The target was the ribonuclease VapC from Pseudomonadota: MIVVDTSVWIFALRDVQRESVAKLHRATAQGKILLGDMVLLEVLRGAHDDRHATFLETHLRKYPIVPMMDDRLAVAAAANYRHLRARGITIRALADLIIATFCIEHGHMLLHDDRDFLPMAEYLGLQLA

The starting design was a 92-residue minibinder: MAEPRPVSFARIATALAYLEDYLERLRRGEEPPPELVAAVARVRAFYFSLSPENRARFRALAREYADNEEMRELMLGFLRRLDRELDEARRQ

Predicted starting complex, target first:
């Protein structure tokens, strides 16, 4: 499956013409999209008002939604963080670390538009869509 | 003819949020703030850039977005005016 990062949803919301958004459309047509609960949180917290948030949630629930965090993932994400730090790389956004680790541990690809994921592809085996 | 480019529901939802805010303020007799007026101008430009198929999607989502009949009529009426403007421009 393909997990779609918040960065891609934000560009889709703001009508930014980017290849990541074109990939979102193609993956949707193929039925390959997986929506992480942390991504749902990040998209909905940016809504214009409660009506907008409710409308977005209704439509986003057409994708399979999965919890991204549990105790096993926490251990794996912590190890990934230390591995990157040993190489002089600090991931500042905890959500990015969790999302990437979820994709690695479950064998999903990540569709993103945020350069902060690139070290995790290079060093941790994160597969990019 | 080129196939219409896909447009996400998320993109349309953002446009509808600004349109509903604008129309609600006008309905209450309030003057919309300049930033909202500018946002609605961008909604107009976006709507005019869409294929006929994607304009139909926009109208269907507008009907769903409105949570009462008065707002639904205001939103659909606004879009019908835009459709007439587009048709008039094409005759010239």
């Amino acid at each position: 499956m393909i997990v779609v990062d918040t960065s891609v949803w934000i560009f889709a919301l703001r009508d930014v013409q980017r290849e990541s958004v074109a990939k979102l459309h193609r993956a949707t047509a193929q039925g390959k999209i997986l929506l992480g609960d942390m991504v749902l949180l990040e998209v909905l917290r940016g809504a214009h008002d409660d009506r907008h948030a409710t409308f977005l949630e209704t439509h986003l629930r057409k994708y399979p939604i999965v919890p991204m965090m549990d105790d096993r993932l926490a251990v794996a994400a912590a190890a990934n963080y230390r591995h990157l730090r040993a190489r002089g790389i600090t991931i500042r956004a905890l959500a990015d670390l969790i999302i990437a680790t979820f994709c690695i541990e479950h064998g999903h690809m990540l569709l993103h538009d945020d350069r902060d994921f690139l070290p995790m592809a290079e060093y941790l085996g994160l597969q990019l869509a | 003819m080129a196939e219409p480019r896909p447009v996400s529901f998320a993109r349309i939802a953002t446009a509808l949020a600004y349109l509903e805010d604008y129309l609600e303020r006008l309905r209450r007799g309030e003057e919309p703030p300049p930033e909202l007026v500018a946002a609605v101008a961008r909604v107009r430009a976006f709507y005019f850039s869409l294929s006929p198929e994607n304009r139909a999607r926009f109208r269907a989502l507008a009907r769903e977005y409105a949570d009462n009949e008065e707002m639904r009529e205001l939103m659909l009426g606004f879009l019908r005016r835009l459709d007439r403007e587009l048709d008039e421009a094409r005759r010239q």

The site was largely helical. The target offered a hydrophobic patch of Trp9, Leu13, Phe55, Leu56 and Leu60, along with polar residues including Asp15, His48, Asp49, Arg51, His52 and His59. The binder met it mainly through helices 1 and 3.

All structures and binding effects described here were computed, not measured in a laboratory. Each round made substitutions in the parent sequence, meaning the best design up to that point.

## Round 1: E20Y

Glu20, in binder helix 1, lay near the similarly charged Asp49 of the target. The E20Y variant was predicted to be a stronger binder than the starting design, and it became the parent sequence. Tyr20 rested against target Arg51 and hydrogen-bonded to it. The gain probably came from exchanging a repulsion for a favorable contact, although binder Asp21 now sat near Asp49.

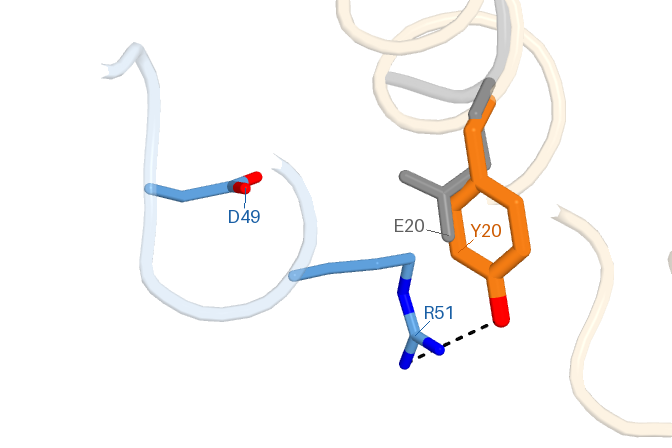
E20Y beside target Asp49 and Arg51, with the old side chain in gray, the new one in orange and target residues in blue. Throughout, dashed lines are the polar contacts of just the one model drawn; the description keeps to bonds found in a majority of the models.

## Round 2: A10F, L16Y and A17T

In binder helix 1, Ala10 touched target Leu13, Leu16 grazed Phe55, and Ala17 lay against His48 and His52. With A10F, L16Y and A17T, the complex was expected to be far less stable, and the parent sequence was kept. No reliable pose emerged. All three side chains grew, so crowding was plausible, but no single substitution could be blamed.

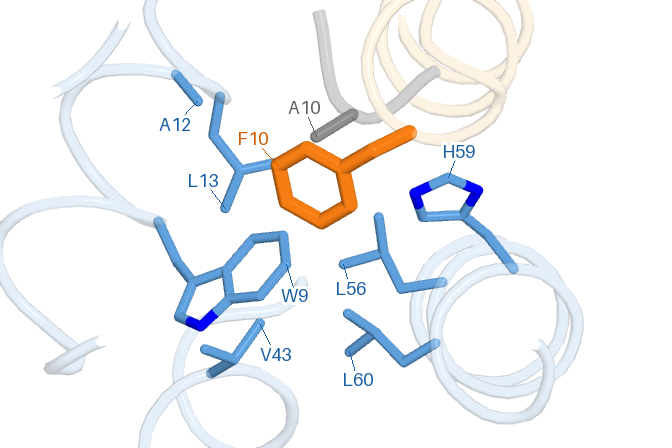
A10F among target Trp9, Ala12, Leu13 and Leu56.

## Round 3: F9L

Phe9, in binder helix 1, nestled against target Trp9, Leu56, His59 and Leu60. The computed effect of F9L was to reduce binding sharply, and it was discarded. The variant could not be placed with confidence. Leucine is also hydrophobic, so the loss suggested that the size or flat shape of the ring mattered.

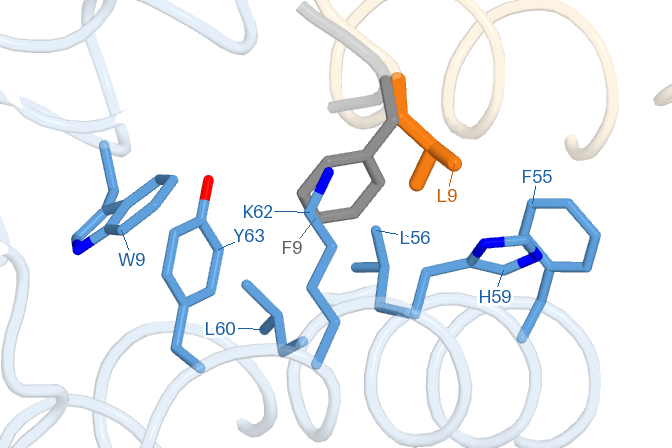
F9L with target Trp9, Leu56, His59 and Leu60.

## Round 4: A10I

The methyl group of binder Ala10 reached only Leu13 of the target. A10I was predicted to be affinity-enhancing and was carried forward. Ile10 contacted target Trp9, Ala12, Leu13 and Leu56, and its branched chain probably filled hydrophobic space that alanine had left open.

Its neighbors in the binder adjusted. Phe9 gave up target Trp9 and Leu56, while Thr14 traded a hydrogen bond to the backbone of target Leu13 for packing against Leu13 and His52.

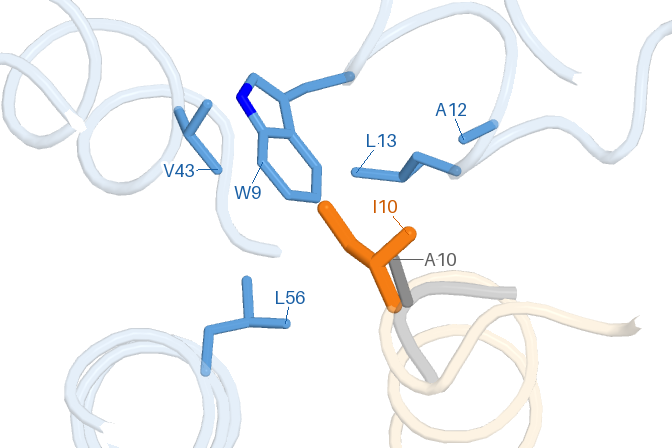
A10I with target Trp9, Ala12, Leu13, Val43 and Leu56.

## Round 5: Y65N

Tyr65, in binder helix 3, lay against target Arg51, His52 and Phe55 and hydrogen-bonded to the His52 backbone. The Y65N variant was modelled as a much weaker binder than the parent sequence and was dropped. Its pose was uncertain. Asparagine can form hydrogen bonds, but it probably lacked the reach and packing surface of tyrosine.

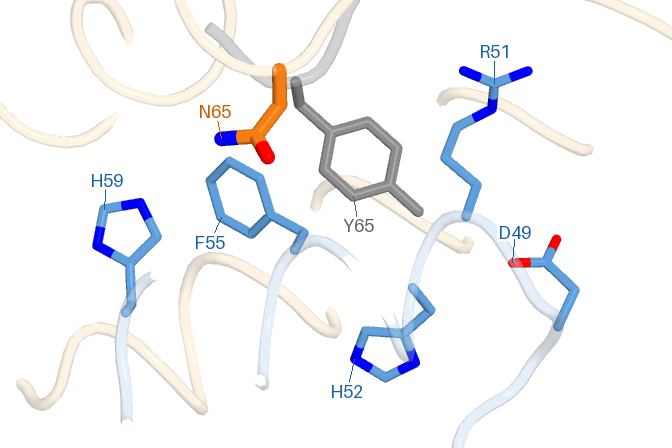
Y65N, laid onto the parent's pose, with target Arg51, His52 and Phe55.

## Round 6: I10R, R11T and E64D

Binder Ile10 occupied the hydrophobic patch, and Arg11 beside it touched target Asp15. Glu64, in binder helix 3, contacted target Phe55 and hydrogen-bonded to His59. With I10R, R11T and E64D, the predicted complex was far less stable, so none was retained. No dependable pose was found. Burying a charge at position 10 or shortening the side chain at 64 could each have been costly, but the effects were not separated.

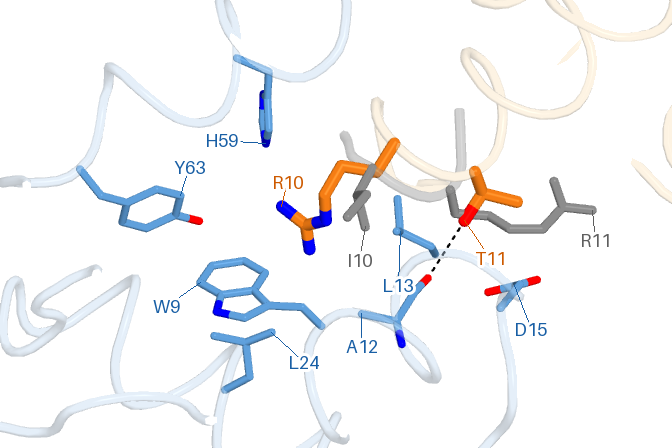
I10R and R11T near target Trp9, Ala12, Leu13 and Asp15.

## Round 7: F9L

F9L was tried again, now beside Ile10, where binder Phe9 touched only target His59 and Leu60. It greatly reduced predicted binding, and phenylalanine stayed. Leu9 kept His59 but lost Leu60, while binder Thr14 and Leu61 lost their contacts with target Leu13 and Phe55, respectively. The ring apparently helped to seat both helices.

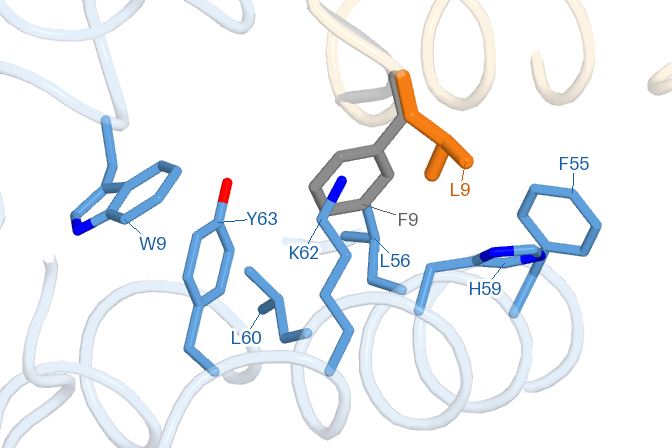
F9L beside target Phe55, His59 and Leu60.

## Round 8: D21Q

Asp21, in binder helix 1, touched target His48 and hydrogen-bonded to it. D21Q was computed to be affinity-lowering and was set aside. Gln21 bonded to target Asp49 instead. Binder Thr14 lost target His52, and binder Asp67 gained packing with target Arg51. The short carboxylate's pairing with His48 seemed to be worth more than the new hydrogen bond.

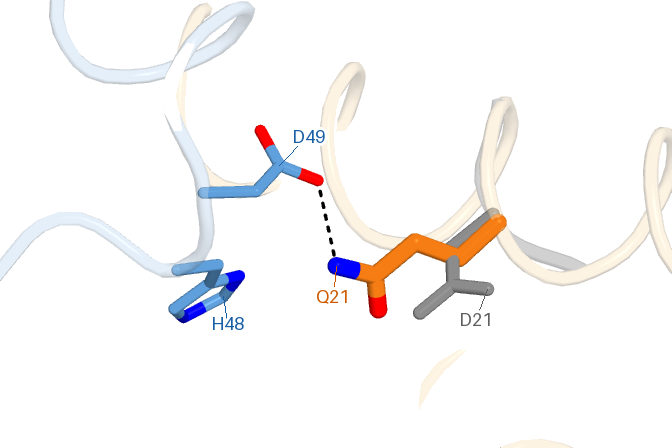
D21Q with target His48 and Asp49.

## Round 9: R11P, Y65P and M71E

Binder Arg11 touched target Asp15, and binder Tyr65 spanned target Arg51, His52 and Phe55. Met71, in binder helix 4, made no lasting contact. The variant carrying R11P, Y65P and M71E was predicted to be a far weaker binder and was not kept.

Pro11 still touched Asp15, and Glu71 formed a salt bridge with Arg51. However, Pro65 lost His52, and binder Tyr20 lost its hydrogen bond to Arg51. Proline lacks the amide hydrogen used in helical bonding, so either proline may also have strained its helix.

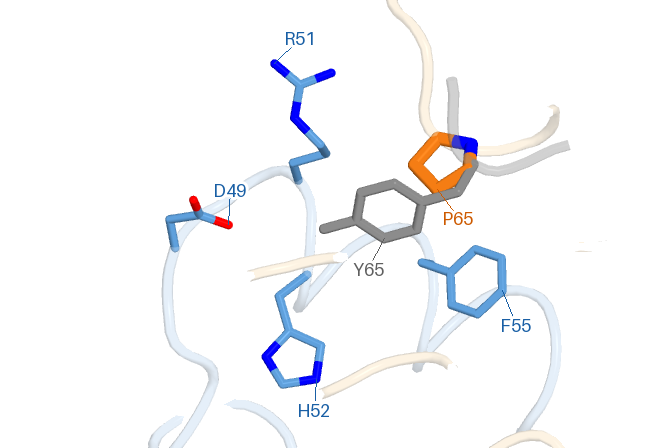
Y65P with target Asp49, Arg51, His52 and Phe55.

## Round 10: R5K, R11F and E64Q

Arg5, in a binder loop, formed a salt bridge with target Asp15, which binder Arg11 also touched. Binder Glu64 engaged target Phe55 and His59. With R5K, R11F and E64Q, the complex was expected to be much less stable, and the parent sequence stood.

The binder shifted. Lys5 met target Gln17, and the new phenylalanine met the target's own Ile10 and Phe11, while Gln64 preserved the glutamate's contacts. Binder Ile10 lost target Ala12 and Leu13. This displacement and the loss of the Asp15 contacts may both have contributed.

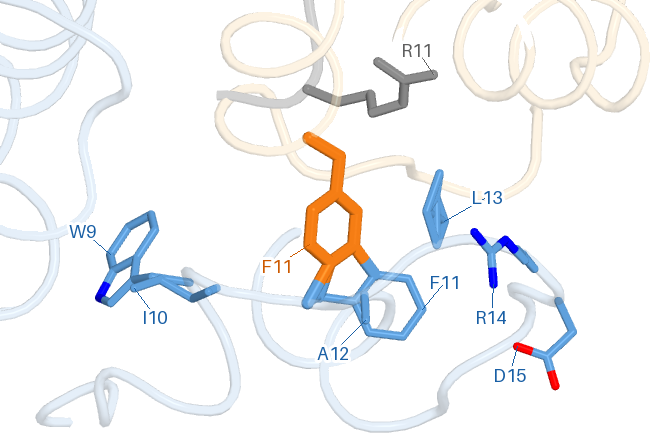
R11F beside the target segment from Trp9 to Asp15.

## Round 11: Y65P

Here Y65P was made alone, replacing the binder ring that lay on target Arg51, His52 and Phe55. Its modelled effect was to reduce binding severely, and tyrosine was retained. No trustworthy pose resulted, but lost packing and helix distortion were both plausible causes. This substitution could have sufficed for the decline in round 9, though that did not clear its companions.

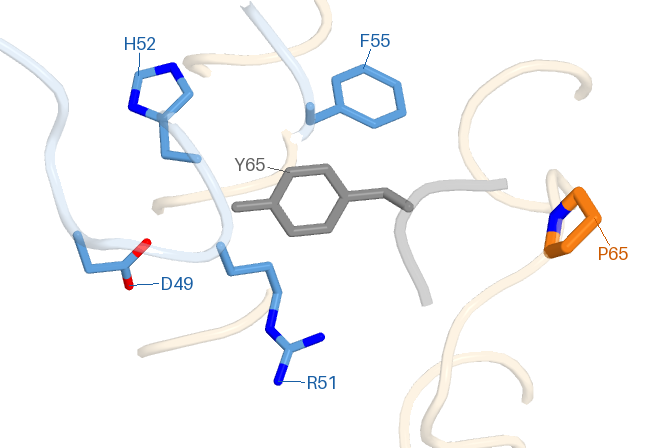
Y65P, superimposed on the parent's pose, with target Arg51, His52 and Phe55.

## Round 12: E64Y

Binder Glu64 leaned on target Phe55 and hydrogen-bonded to His59. E64Y was predicted to be strongly affinity-lowering and was rejected. Tyr64 only brushed Phe55 and made no bond to His59. The flexible glutamate probably combined packing and hydrogen bonding in a way that the rigid ring could not.

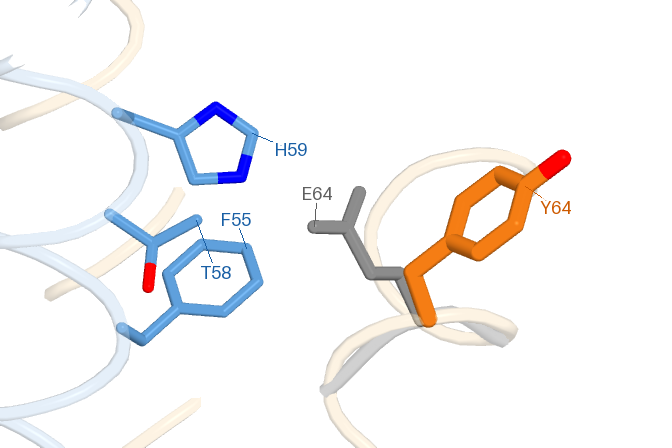
E64Y with target Phe55, Thr58 and His59.

## Round 13: F9I, A17M and F46Y

Binder Phe9 contacted target His59 and Leu60, and binder Ala17 contacted target His48 and His52. Phe46, in binder helix 2, skimmed target Asp15. The variant with F9I, A17M and F46Y was computed to be a much weaker binder and went no further.

Met17 and Tyr46 kept the same partners, but Ile9 lost Leu60. Contacts along helix 1 rearranged, with binder Thr14 losing its packing on target Leu13 and His52. The resemblance to F9L pointed to the missing ring, although F9I was not tested alone.

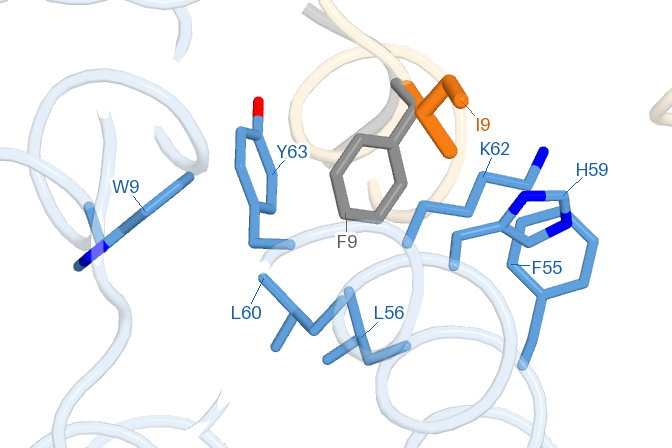
F9I among target Trp9, Leu56, His59 and Leu60.

## Round 14: A39E, A60E and D67S

Ala39 and Ala60, in binder helices 2 and 3, had no persistent target contact. Asp67, in a binder loop, formed a salt bridge with target Arg51. With A39E, A60E and D67S, the complex was predicted to be more stable, and all three entered the parent sequence.

Ser67 hydrogen-bonded to Arg51, while neither glutamate found a steady partner on the target. These contacts did not explain the gain, which could be credited only to the set.

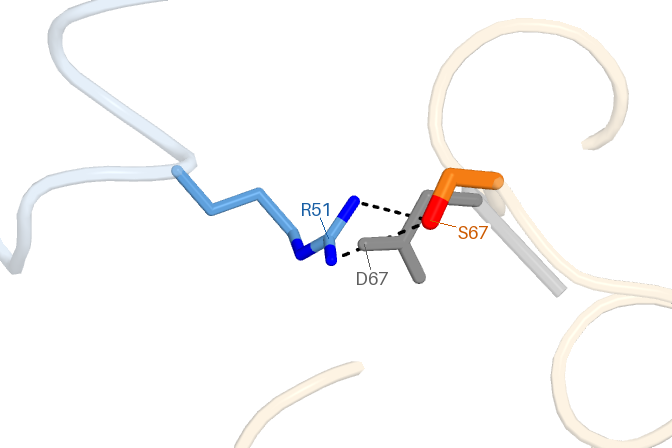
D67S beside target Arg51.

## Round 15: P6T

Pro6, in the loop before binder helix 1, rested on target His25. P6T reduced predicted binding relative to the parent sequence and was not adopted. Thr6 still touched His25, so the contacts offered no explanation. Proline's rigidity may have helped to hold the loop in shape.

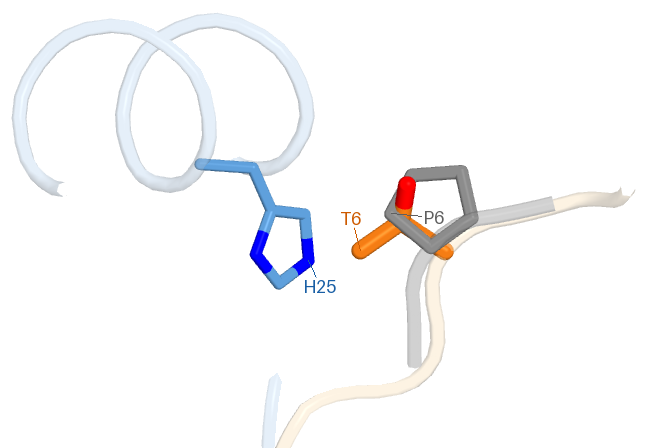
P6T beside target His25.

## Round 16: F9I, I10M and D21F

In binder helix 1, Phe9 touched target His59 and Leu60, Ile10 touched target Trp9, Ala12 and Leu13, and Asp21 bonded to target His48 near Asp49. The combination of F9I, I10M and D21F was modelled as strongly affinity-lowering and was discarded. Its placement was unresolved. The result agreed with earlier losses at positions 9 and 21, but the effect of methionine remained unknown.

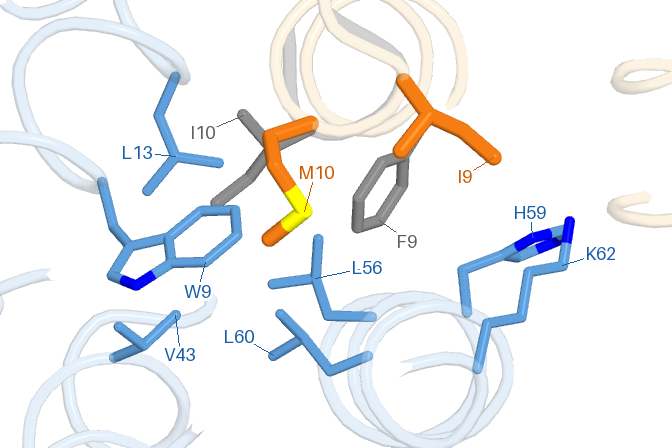
I10M and F9I with target Trp9, Leu13, His59 and Leu60.

## Round 17: R5H, Y20F and E64P

Binder Arg5 paired with target Asp15, while binder Tyr20 and Glu64 hydrogen-bonded to target Arg51 and His59, respectively. The variant with R5H, Y20F and E64P was expected to be a far weaker binder, leaving the parent sequence unchanged.

His5 touched target Ala22, Phe20 stayed on Arg51, and Pro64 touched target Phe55, but none kept the old polar interaction. Those losses, perhaps with proline straining helix 3, probably outweighed a new backbone hydrogen bond between binder Pro6 and target His25.

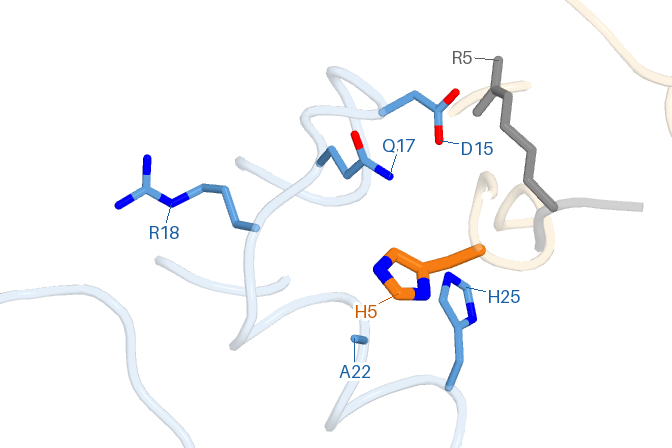
R5H with target Asp15, Gln17, Ala22 and His25.

## Round 18: S8Q, F9Y and A13I

Ser8, in a binder loop, lightly touched target Ala12 and His25. Binder Phe9 lay on target His59 and Leu60, and binder Ala13 on target Phe55. With S8Q, F9Y and A13I, the computed complex was less stable, and the parent sequence was kept.

Gln8 grazed His25, Tyr9 lost Leu60, and Ile13 reached target Phe55, Leu56 and His59. The pose moved, giving binder Val7 and Tyr18 new contacts but breaking the salt bridge from binder Arg5 to target Asp15. The added bulk may have displaced helix 1.

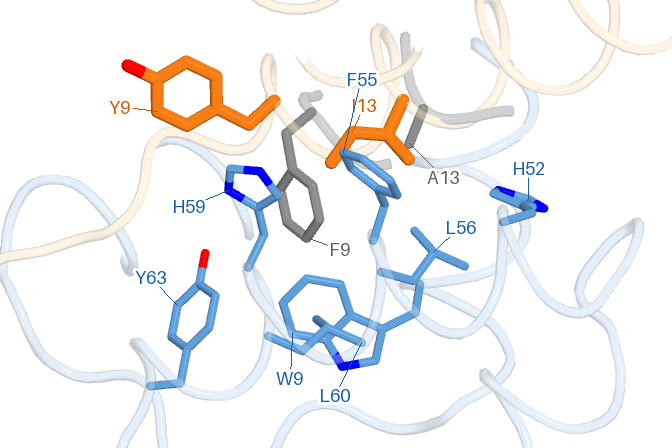
A13I and F9Y with target Phe55, Leu56, His59 and Leu60.

## The resulting design

The best design came from round 14. It carried A10I, E20Y, A39E, A60E and D67S, had a confidently modelled interface, and was predicted to bind far better than the starting design.

Its sequence was: MAEPRPVSFIRIATALAYLYDYLERLRRGEEPPPELVAEVARVRAFYFSLSPENRARFRELAREYASNEEMRELMLGFLRRLDRELDEARRQ

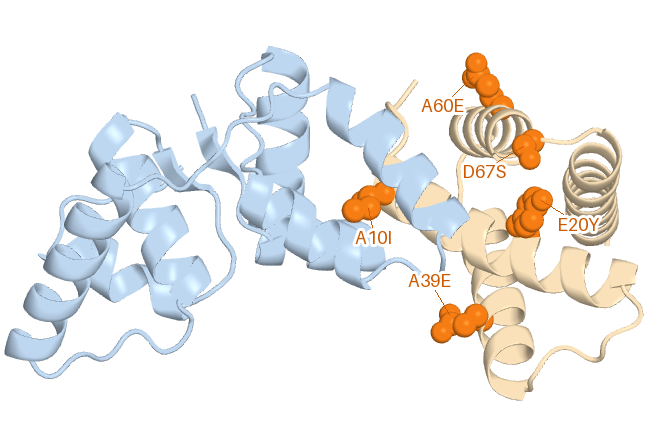
The whole final complex, with the target in pale blue, the binder in pale orange and the side chains that differ from the start as orange spheres.

For the hydrophobic part of the site, the predictions favored phenylalanine at binder position 9, against target His59 and Leu60, and isoleucine at 10, against target Trp9, Ala12 and Leu13. From helix 3, they favored tyrosine at 65, across target Arg51, His52 and Phe55.

Around these anchors, they favored side chains that both packed and hydrogen-bonded: binder Tyr20 with target Arg51, binder Asp21 with target His48, and binder Glu64 with target His59. Proline was preferred to threonine at loop position 6. Support for binder Arg5 and Arg11 near target Asp15, for alanines at 13 and 17, and for Ser67 with Glu39 and Glu60 was less direct, coming only from combined substitutions.

The predictions disfavored removing the ring at binder position 9 or 65, or placing glutamine at 21 or tyrosine at 64. Variants with proline in a contacting helix, or with arginine at 10, also fared poorly. New contacts generally did not compensate when they came at the expense of an anchor or shifted the binder's pose.